Engineer: The target is an HTH hxlR-type domain-containing protein.

Target sequence: MRAKSFAGMTCSVAGALEAIGDRWAVLLLRDLALGLSRYDDLQASTGMPTTTLSTRLKHLEGAGLVARRPYQDNPPRFEYRLTEKGRDLWKVTTALREWGDRWNTNGLGAPTIEMVDARSGRPVVLALVDAETGEPVPRERARLRPGPAASPDVKRLLGETR

Starting minibinder: GFERWESEDGEVFLYYNPDTKILMAEIPKLRLLLKVDGNELDIYYKGDAYAFEFASYEEAVALLLEVAANPAAYKEAMRRRGIDLD

The two are predicted to dock like this:
């Protein structure tokens, strides 16, 4: 279906999608964040063909999201780990899980994985907060505006009052 | 994208991307995938991932094609290049 990359688009969402790639890459990022690191384990968890797995791991490595780490020198065997850049996608996978749970996309009527506060054991959720004060901001008050790098098209789209 | 080719006996599959020059050989009966990307040969074998640096793309391709042409002798082809997989 997709014949072209998002390379060359100035939109940050398009850039993030280009770095991630496709649905298989998102599942790999999830599995790596859960602690899987070996090729066989990643293949078993996702069920993807080995040619697909090898190319998606290479893509994520080239995007700086995944790194190979040798764990044996002779012969040299590798495992895969998230980089700092890759770990920083935790909000994206969390948001996907929260949306998927809310709309029962797994069909089970309950989440299979929960994020909790390690201290209290209580569930946590993503929320908007004011970037300077840390105070919660309701979604209905959130507005988009042109940023410093906005194109003329973005300025027209977001700068016009209705 | 990848151009695909299957051997007459159905045991070997080749994949080639002319834009990136990545070449792969898949031999499912051996649980073996070879991938050449630049000077690096990645080997995925019985669930493990290995990587070997070659002096050139052409030398890495030569091993890949030798294994693809005669899968029954893959260990010998690898050993001639100093590669011994468990």
């Amino acid at each position: 279906m997709r014949a072209k990359s998002f390379a060359g688009m100035t939109c940050s969402v398009a850039g993030a999608l280009e770095a991630i790639g496709d649905r298989w890459a998102v599942l790999l990022l999830r599995d790596l964040a859960l602690g899987l690191s070996r090729y066989d384990d990643l293949q078993a968890s996702t069920g993807m063909p080995t040619t697909t797995l090898s190319t998606r791991l290479k893509h994520l490595e080239g995007a700086g999201l995944v790194a190979r780490r040798p764990y044996q020198d002779n012969p040299p065997r590798f495992e895969y780990r998230l980089t700092e850049k890759g770990r920083d996608l935790w909000k994206v996978t969390t948001a996907l899980r929260e949306w998927g749970d809310r709309w029962n996309t797994n069909g089970l009527g309950a989440p299979t994985i929960e994020m909790v506060d390690a201290r209290s054991g209580r569930p946590v959720v993503l929320a908007l907060v004011d970037a300077e004060t840390g105070e919660p901001v309701p979604r209905e008050r959130a507005r988009l505006r042109p940023g410093p790098a906005a194109s003329p098209d973005v300025k027209r789209l977001l700068g016009e009052t209705r | 994208g990848f151009e695909r080719w299957e051997s007459e006996d159905g045991e070997v599959f080749l994949y080639y991307n002319p834009d990136t020059k990545i070449l792969m050989a898949e031999i499912p009966k051996l649980r073996l995938l070879l991938k050449v990307d630049g000077n690096e040969l990645d080997i995925y074998y019985k669930g493990d991932a290995y990587a070997f640096e070659f002096a050139s793309y052409e030398e890495a391709v030569a091993l890949l094609l030798e294994v693809a042409a005669n899968p029954a002798a893959y260990k010998e082809a690898m050993r001639r290049r100093g590669i011994d997989l468990d």

Analyst: All structures and outcomes here come from computation, not measurement.

Engineer: Would the binder's R31G variant bind less well than the starting design, our first parent?

Analyst: Yes, less well, by prediction. Arg31, on a strand, only grazes target Asp40, and glycine makes no lasting contact. Losing a nearby positive charge or loosening the strand might explain it.

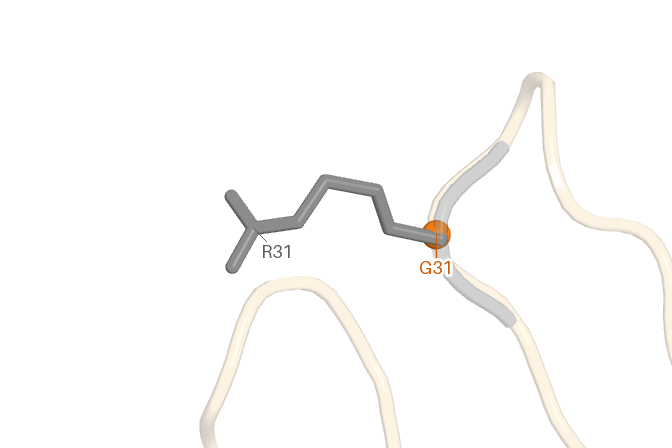
R31G, with the old binder overlaid on the new pose: old side chains are gray, new ones orange and target residues blue, though none is near enough to draw here. Here and below, any dashes link polar atoms that lie close in one sampled model; the description keeps to bonds found in a majority of the models.

Engineer: Would R31W with D86E help or hurt?

Analyst: Hurt, in the model. Trp31 gives up the brush with target Asp40, and the binder's last residue stays clear of the target either way. Binder Lys35 also ends up near target Arg68, an unfavorable pairing of like charges. Neither swap can be singled out.

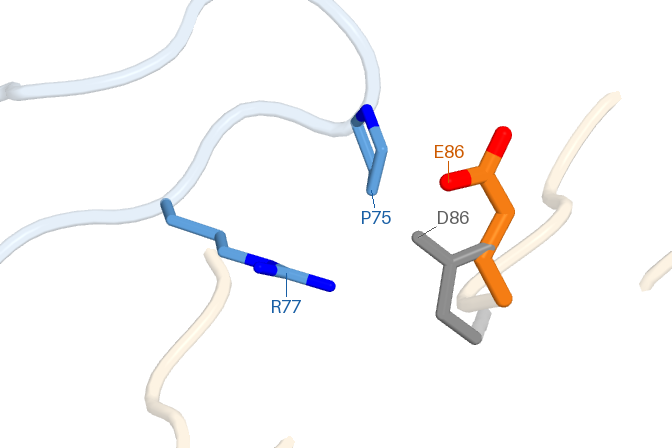
D86E, with target Pro75 and Arg77.

Engineer: Quick sanity check on Y50L plus A51L: gain, loss, or wash?

Analyst: A large predicted loss. In the parent's edge strand, Tyr50 lies against target Pro75 and Arg77 and hydrogen-bonds to that arginine, while Ala51 touches target Phe78. Leucine cannot make the side-chain bond and may crowd alanine's spot, but the new pose is too uncertain to tell.

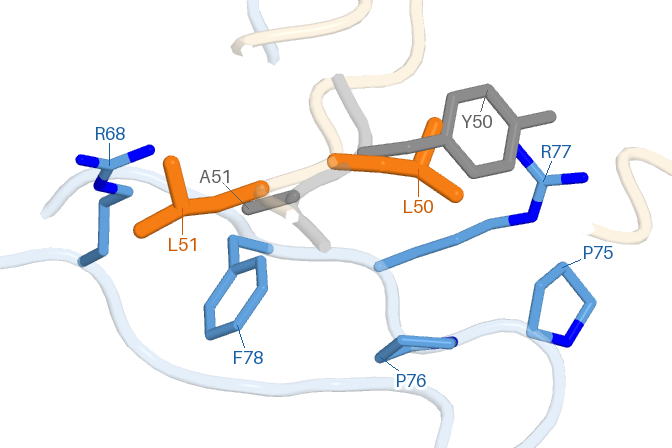
Y50L and A51L, with target Arg68, Pro75, Pro76, Arg77 and Phe78.

Engineer: Classify E26F with G47N as affinity-enhancing, affinity-reducing, or neutral.

Analyst: Strongly affinity-reducing, as computed. The parent's Glu26 rests on target Thr50, and its loop residue Gly47 forms a backbone hydrogen bond with target Asp40. Both swaps add bulk at contact points, but no reliable arrangement emerges to show which matters.

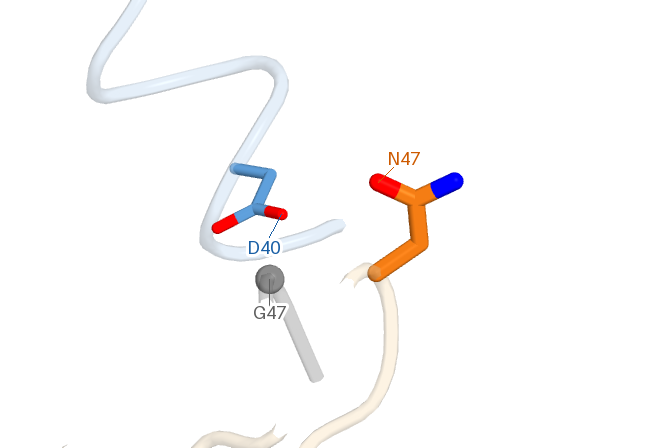
G47N, with target Asp40.

Engineer: Predict the outcome of F52H and D84E on complex formation.

Analyst: It is predicted to be disfavored. Binder Phe52 sits against target Pro76, and the smaller, more polar histidine lets go. Binder position 84 skims target Pro75 with either acid. I suspect the lost ring-on-proline packing, though the swaps come together.

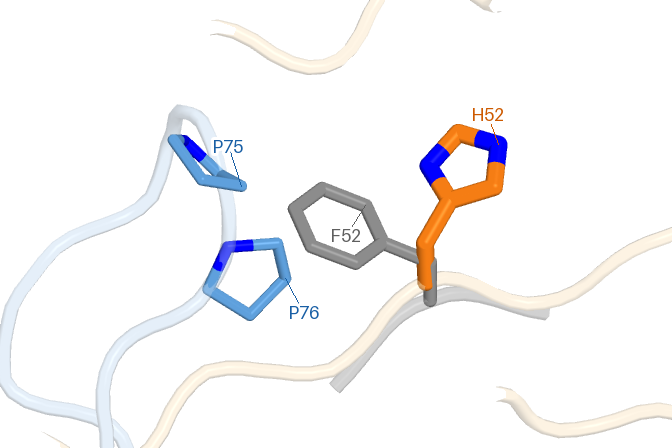
F52H, with target Pro75 and Pro76.

Engineer: I'm thinking about M24K with A60V. Worth it?

Analyst: Probably not; binding is predicted to fall sharply. The parent's Met24 covers target Thr51 and Thr55, while Ala60, in a helix, has no stable target contact. Burying a charge against those threonines could be costly, but without a dependable pose that remains a guess.

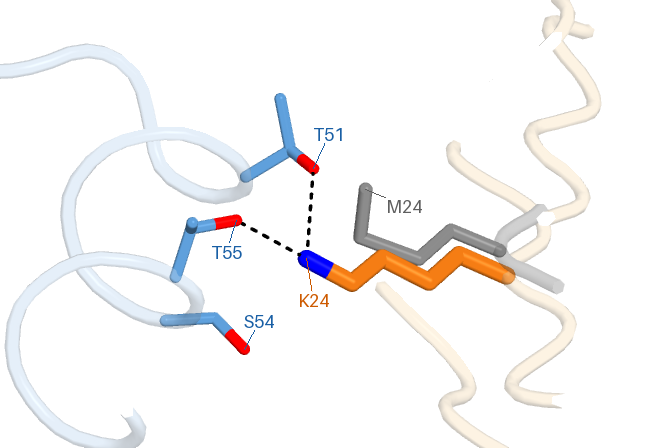
M24K, with target Thr51, Ser54 and Thr55.

Engineer: Would L33F plus F52Y bind less well than the parent?

Analyst: Yes, far less well in the prediction. The parent's Leu33 nestles against target Thr50 and Thr51, and its Phe52 meets target Pro76. A rigid ring may not fit leucine's space, but the model cannot place this binder with confidence.

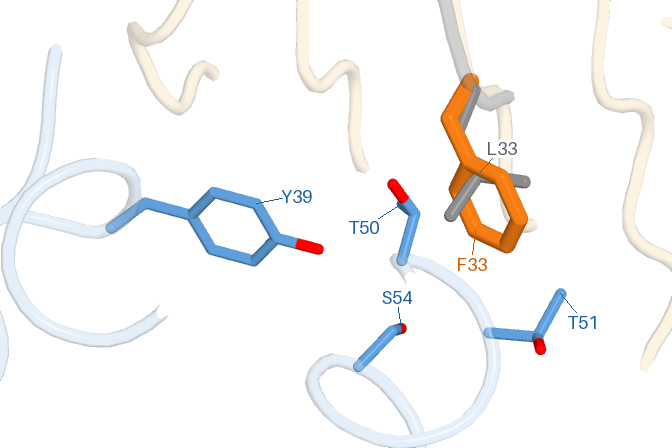
L33F, with target Tyr39, Thr50, Thr51 and Ser54.

Engineer: Would K35F help or hurt?

Analyst: It is predicted to help. Binder Lys35 touched target Ser54 and hydrogen-bonded to its backbone. Phenylalanine trades that bond for broader packing along the target helix, over Ser54, Thr55 and Lys58. Binder Asp42 also gains a salt bridge to that lysine. A neutral ring plausibly suits this already positive patch better than another positive charge. This becomes the parent.

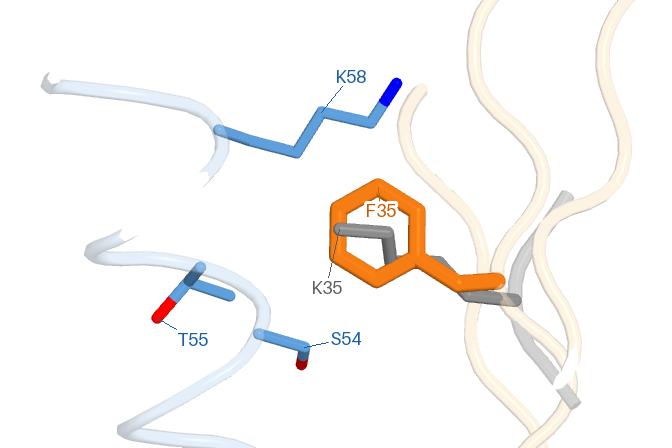
K35F, with target Ser54, Thr55 and Lys58.

Engineer: G47P: gain, loss, or wash?

Analyst: A large loss, by prediction. Proline still touches target Asp40, but glycine's backbone hydrogen bond to it disappears. Proline has no amide hydrogen and restricts the loop's shape, either of which could matter. A new salt bridge from binder Lys46 to that aspartate does not make up for it.

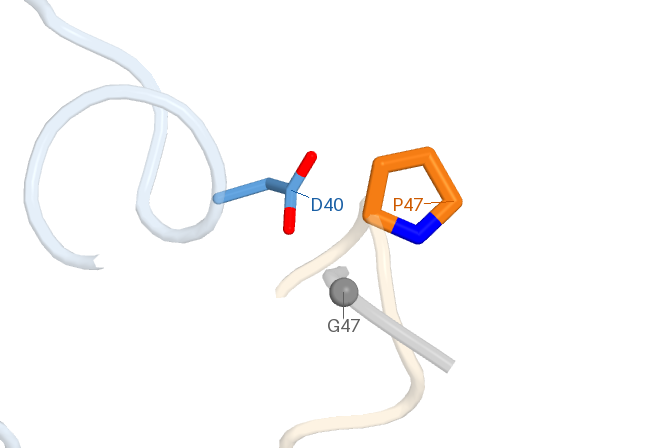
G47P, with target Asp40.

Engineer: How would you classify Y44T?

Analyst: Affinity-reducing, in the model. Binder Tyr44 reaches from its strand to target Tyr39 and Ser54, whereas the shorter threonine keeps only Tyr39. Binder Met24 and Phe35 also slip off target Thr55, and binder Leu33 off target Thr51. The large ring seems to help seat the whole sheet.

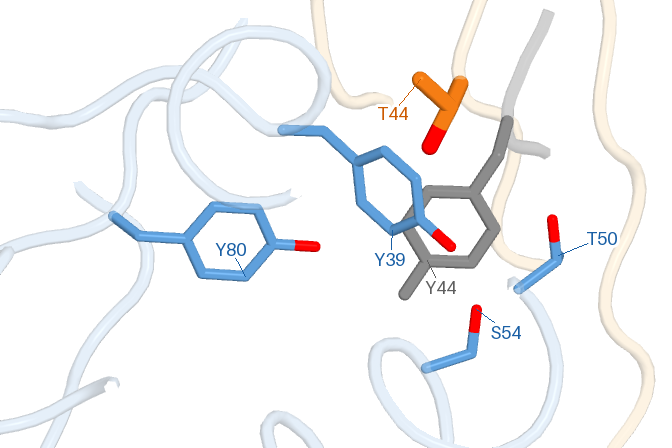
Y44T, with target Tyr39, Thr50, Ser54 and Tyr80.

Engineer: What do D37V and A49I do to complex formation?

Analyst: They are predicted to disfavor it. Binder Asp37 forms a salt bridge with target Lys58, which valine hardly reaches. Ile49 keeps alanine's backbone bond to target Phe78, while its packing moves from target Tyr39 to Phe78 and Tyr80. The lost charge pair is a plausible cause, though not an isolated one.

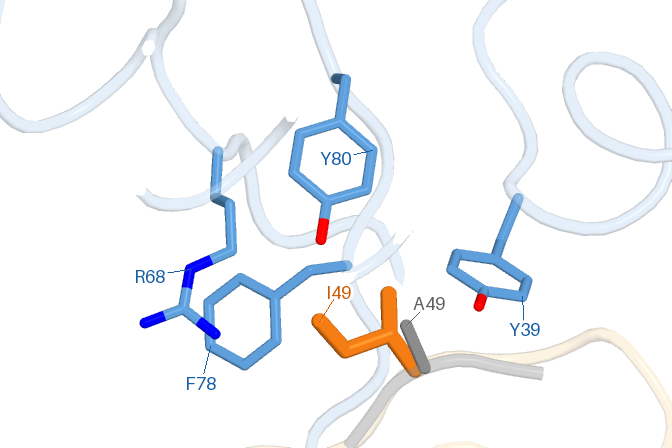
A49I, with target Tyr39, Arg68, Phe78 and Tyr80.

Engineer: Is L33I with D37H worth it?

Analyst: Probably not; weaker binding is expected. His37 loses hold of target Lys58 altogether. Ile33, branched closer to the backbone than leucine, keeps target Thr50 but exchanges Thr51 for Tyr39. Binder Tyr44 leaves target Ser54, and binder Gly47 loses its backbone-to-backbone bond. Either swap could contribute.

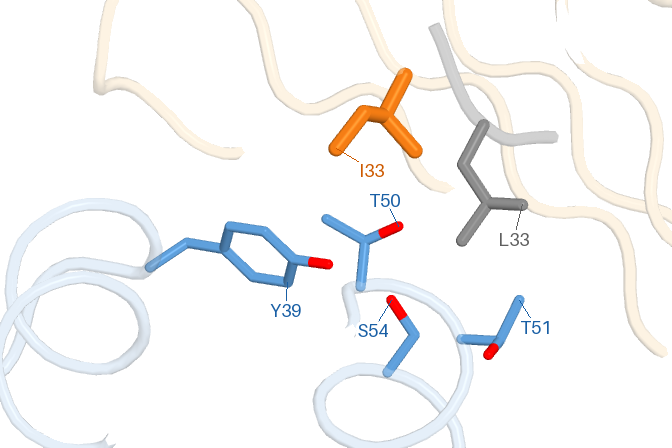
L33I, with target Tyr39, Thr50, Thr51 and Ser54.

Engineer: Would A49L plus F52Y bind less well than the parent?

Analyst: No, about as well, by prediction, so the parent stays. Leu49 preserves the backbone bond to target Phe78 and packs against target Phe78 and Tyr80 instead of Tyr39. Tyr52 meets target Pro76 as phenylalanine did. That tolerance casts suspicion on L33F in the earlier pairing, although the parent differed then.

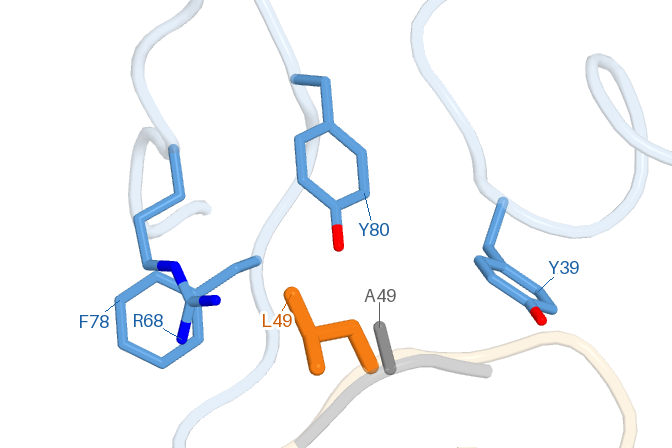
A49L, with target Tyr39, Arg68, Phe78 and Tyr80.

Engineer: Would D37F with A49Q help or hurt?

Analyst: Hurt, as modelled. Phe37 leans on target Lys58 but cannot pair with its charge. Gln49 retains the backbone bond to target Phe78 and touches target Tyr80 in place of Tyr39. Every design lacking Asp37 has fallen, which suggests the salt bridge matters, though each carries a second swap.

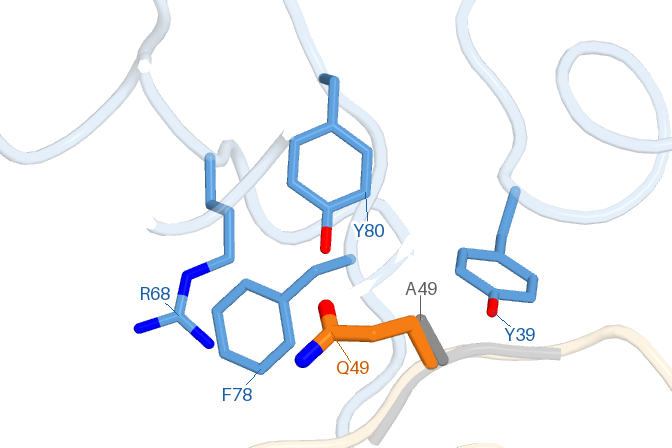
A49Q, with target Tyr39, Arg68, Phe78 and Tyr80.

Engineer: Gain, loss, or wash for L33I with Y50I?

Analyst: A predicted loss. Ile50 still touches target Arg77 but lacks tyrosine's hydrogen bond to it and its reach to target Pro75. Ile33 again shifts from target Thr51 to Tyr39, and the binder's Tyr44 and Gly47 lose the same contacts as before. That repetition hints that isoleucine at 33 reseats the sheet, but the blame may be shared.

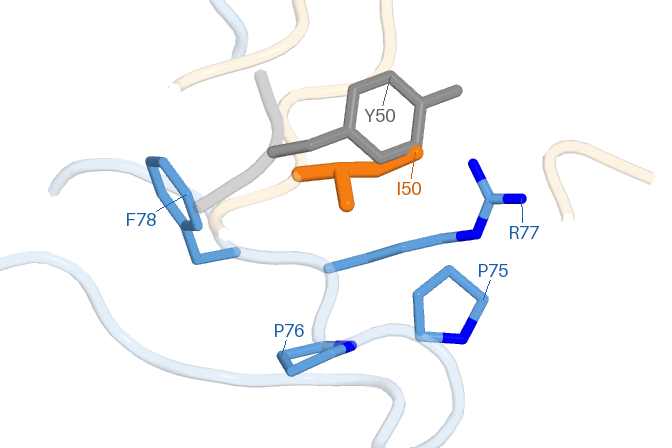
Y50I, with target Pro75, Pro76, Arg77 and Phe78.

Engineer: Is G47K affinity-enhancing, affinity-reducing, or neutral?

Analyst: Affinity-reducing, by prediction. Lysine lies against target Asp40 without forming a salt bridge, and glycine's backbone bond is lost. Since lysine does have an amide hydrogen, the common thread at this position is probably a loop shape that glycine adopts most easily.

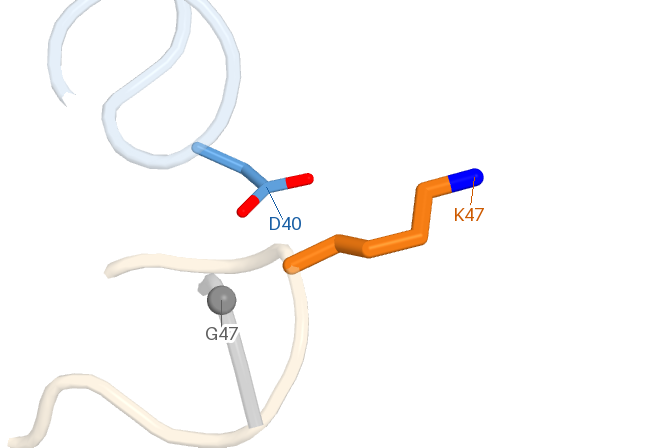
G47K, with target Asp40.

Engineer: Predict the outcome of L23I with A60V.

Analyst: Complex formation is predicted to be favored, and this becomes the parent. Neither position, 23 on a strand or 60 in a helix, holds a lasting target contact before or after. Binder Ala51 gains a backbone bond to target Pro76, while salt bridges from binder Glu40 to target Arg68 and binder Asp42 to target Lys58 drop away. The contacts don't really explain the gain; altered packing within the binder might. A60V's presence here also makes M24K the likelier cause of that earlier fall.

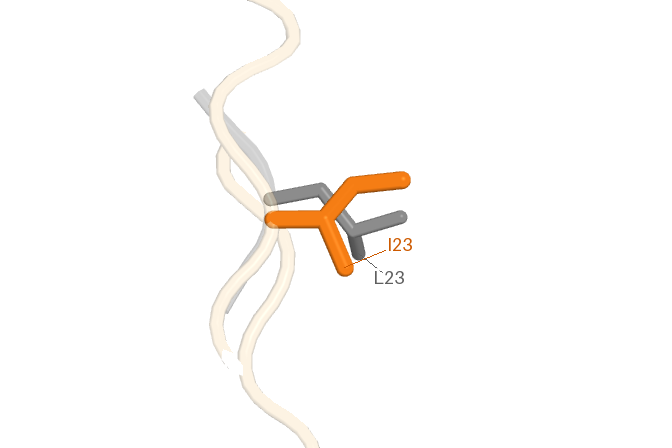
L23I, with no target residue near enough to draw.

Engineer: Which design is best overall?

Analyst: This one, carrying L23I, K35F and A60V. It is predicted to bind far better than the start, with a confidently modelled interface.

Final sequence: GFERWESEDGEVFLYYNPDTKIIMAEIPKLRLLLFVDGNELDIYYKGDAYAFEFASYEEVVALLLEVAANPAAYKEAMRRRGIDLD

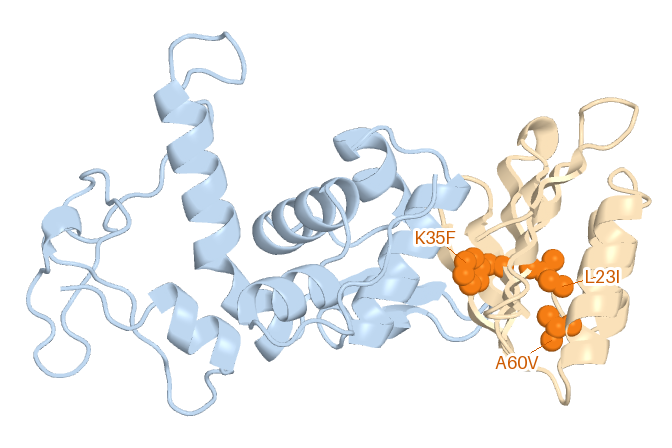
The final complex, with the target pale blue, the binder pale orange and side chains that differ from the start as orange spheres.

Engineer: What does this target want from a binder?

Analyst: The predictions favor an uncharged surface against the target's helical Thr50, Thr51, Ser54 and Thr55, built from binder Met24, Leu33, Phe35 and Tyr44. The ring at 35 and the large side chain at 44 have the most direct support. Acids border that patch, with binder Asp37 and Glu40 pairing with target Lys58, and binder Asp42 and Asp48 with target Arg68 and Arg77 respectively.

They also favor glycine at binder position 47, bonding to target Asp40, followed by an edge strand whose backbone pairs with target Phe78 and Pro76. That strand appears to want tyrosine at 50, phenylalanine or tyrosine at 52, and alanine or possibly leucine at 49.

They argue against replacing the binder's Gly47 or Arg31, shrinking Tyr44, or keeping lysine at 35. More tentatively, since the evidence comes from paired swaps, they discourage a positive charge at 24, reshaping Leu33, removing the acid at 37, and losing the ring at 50.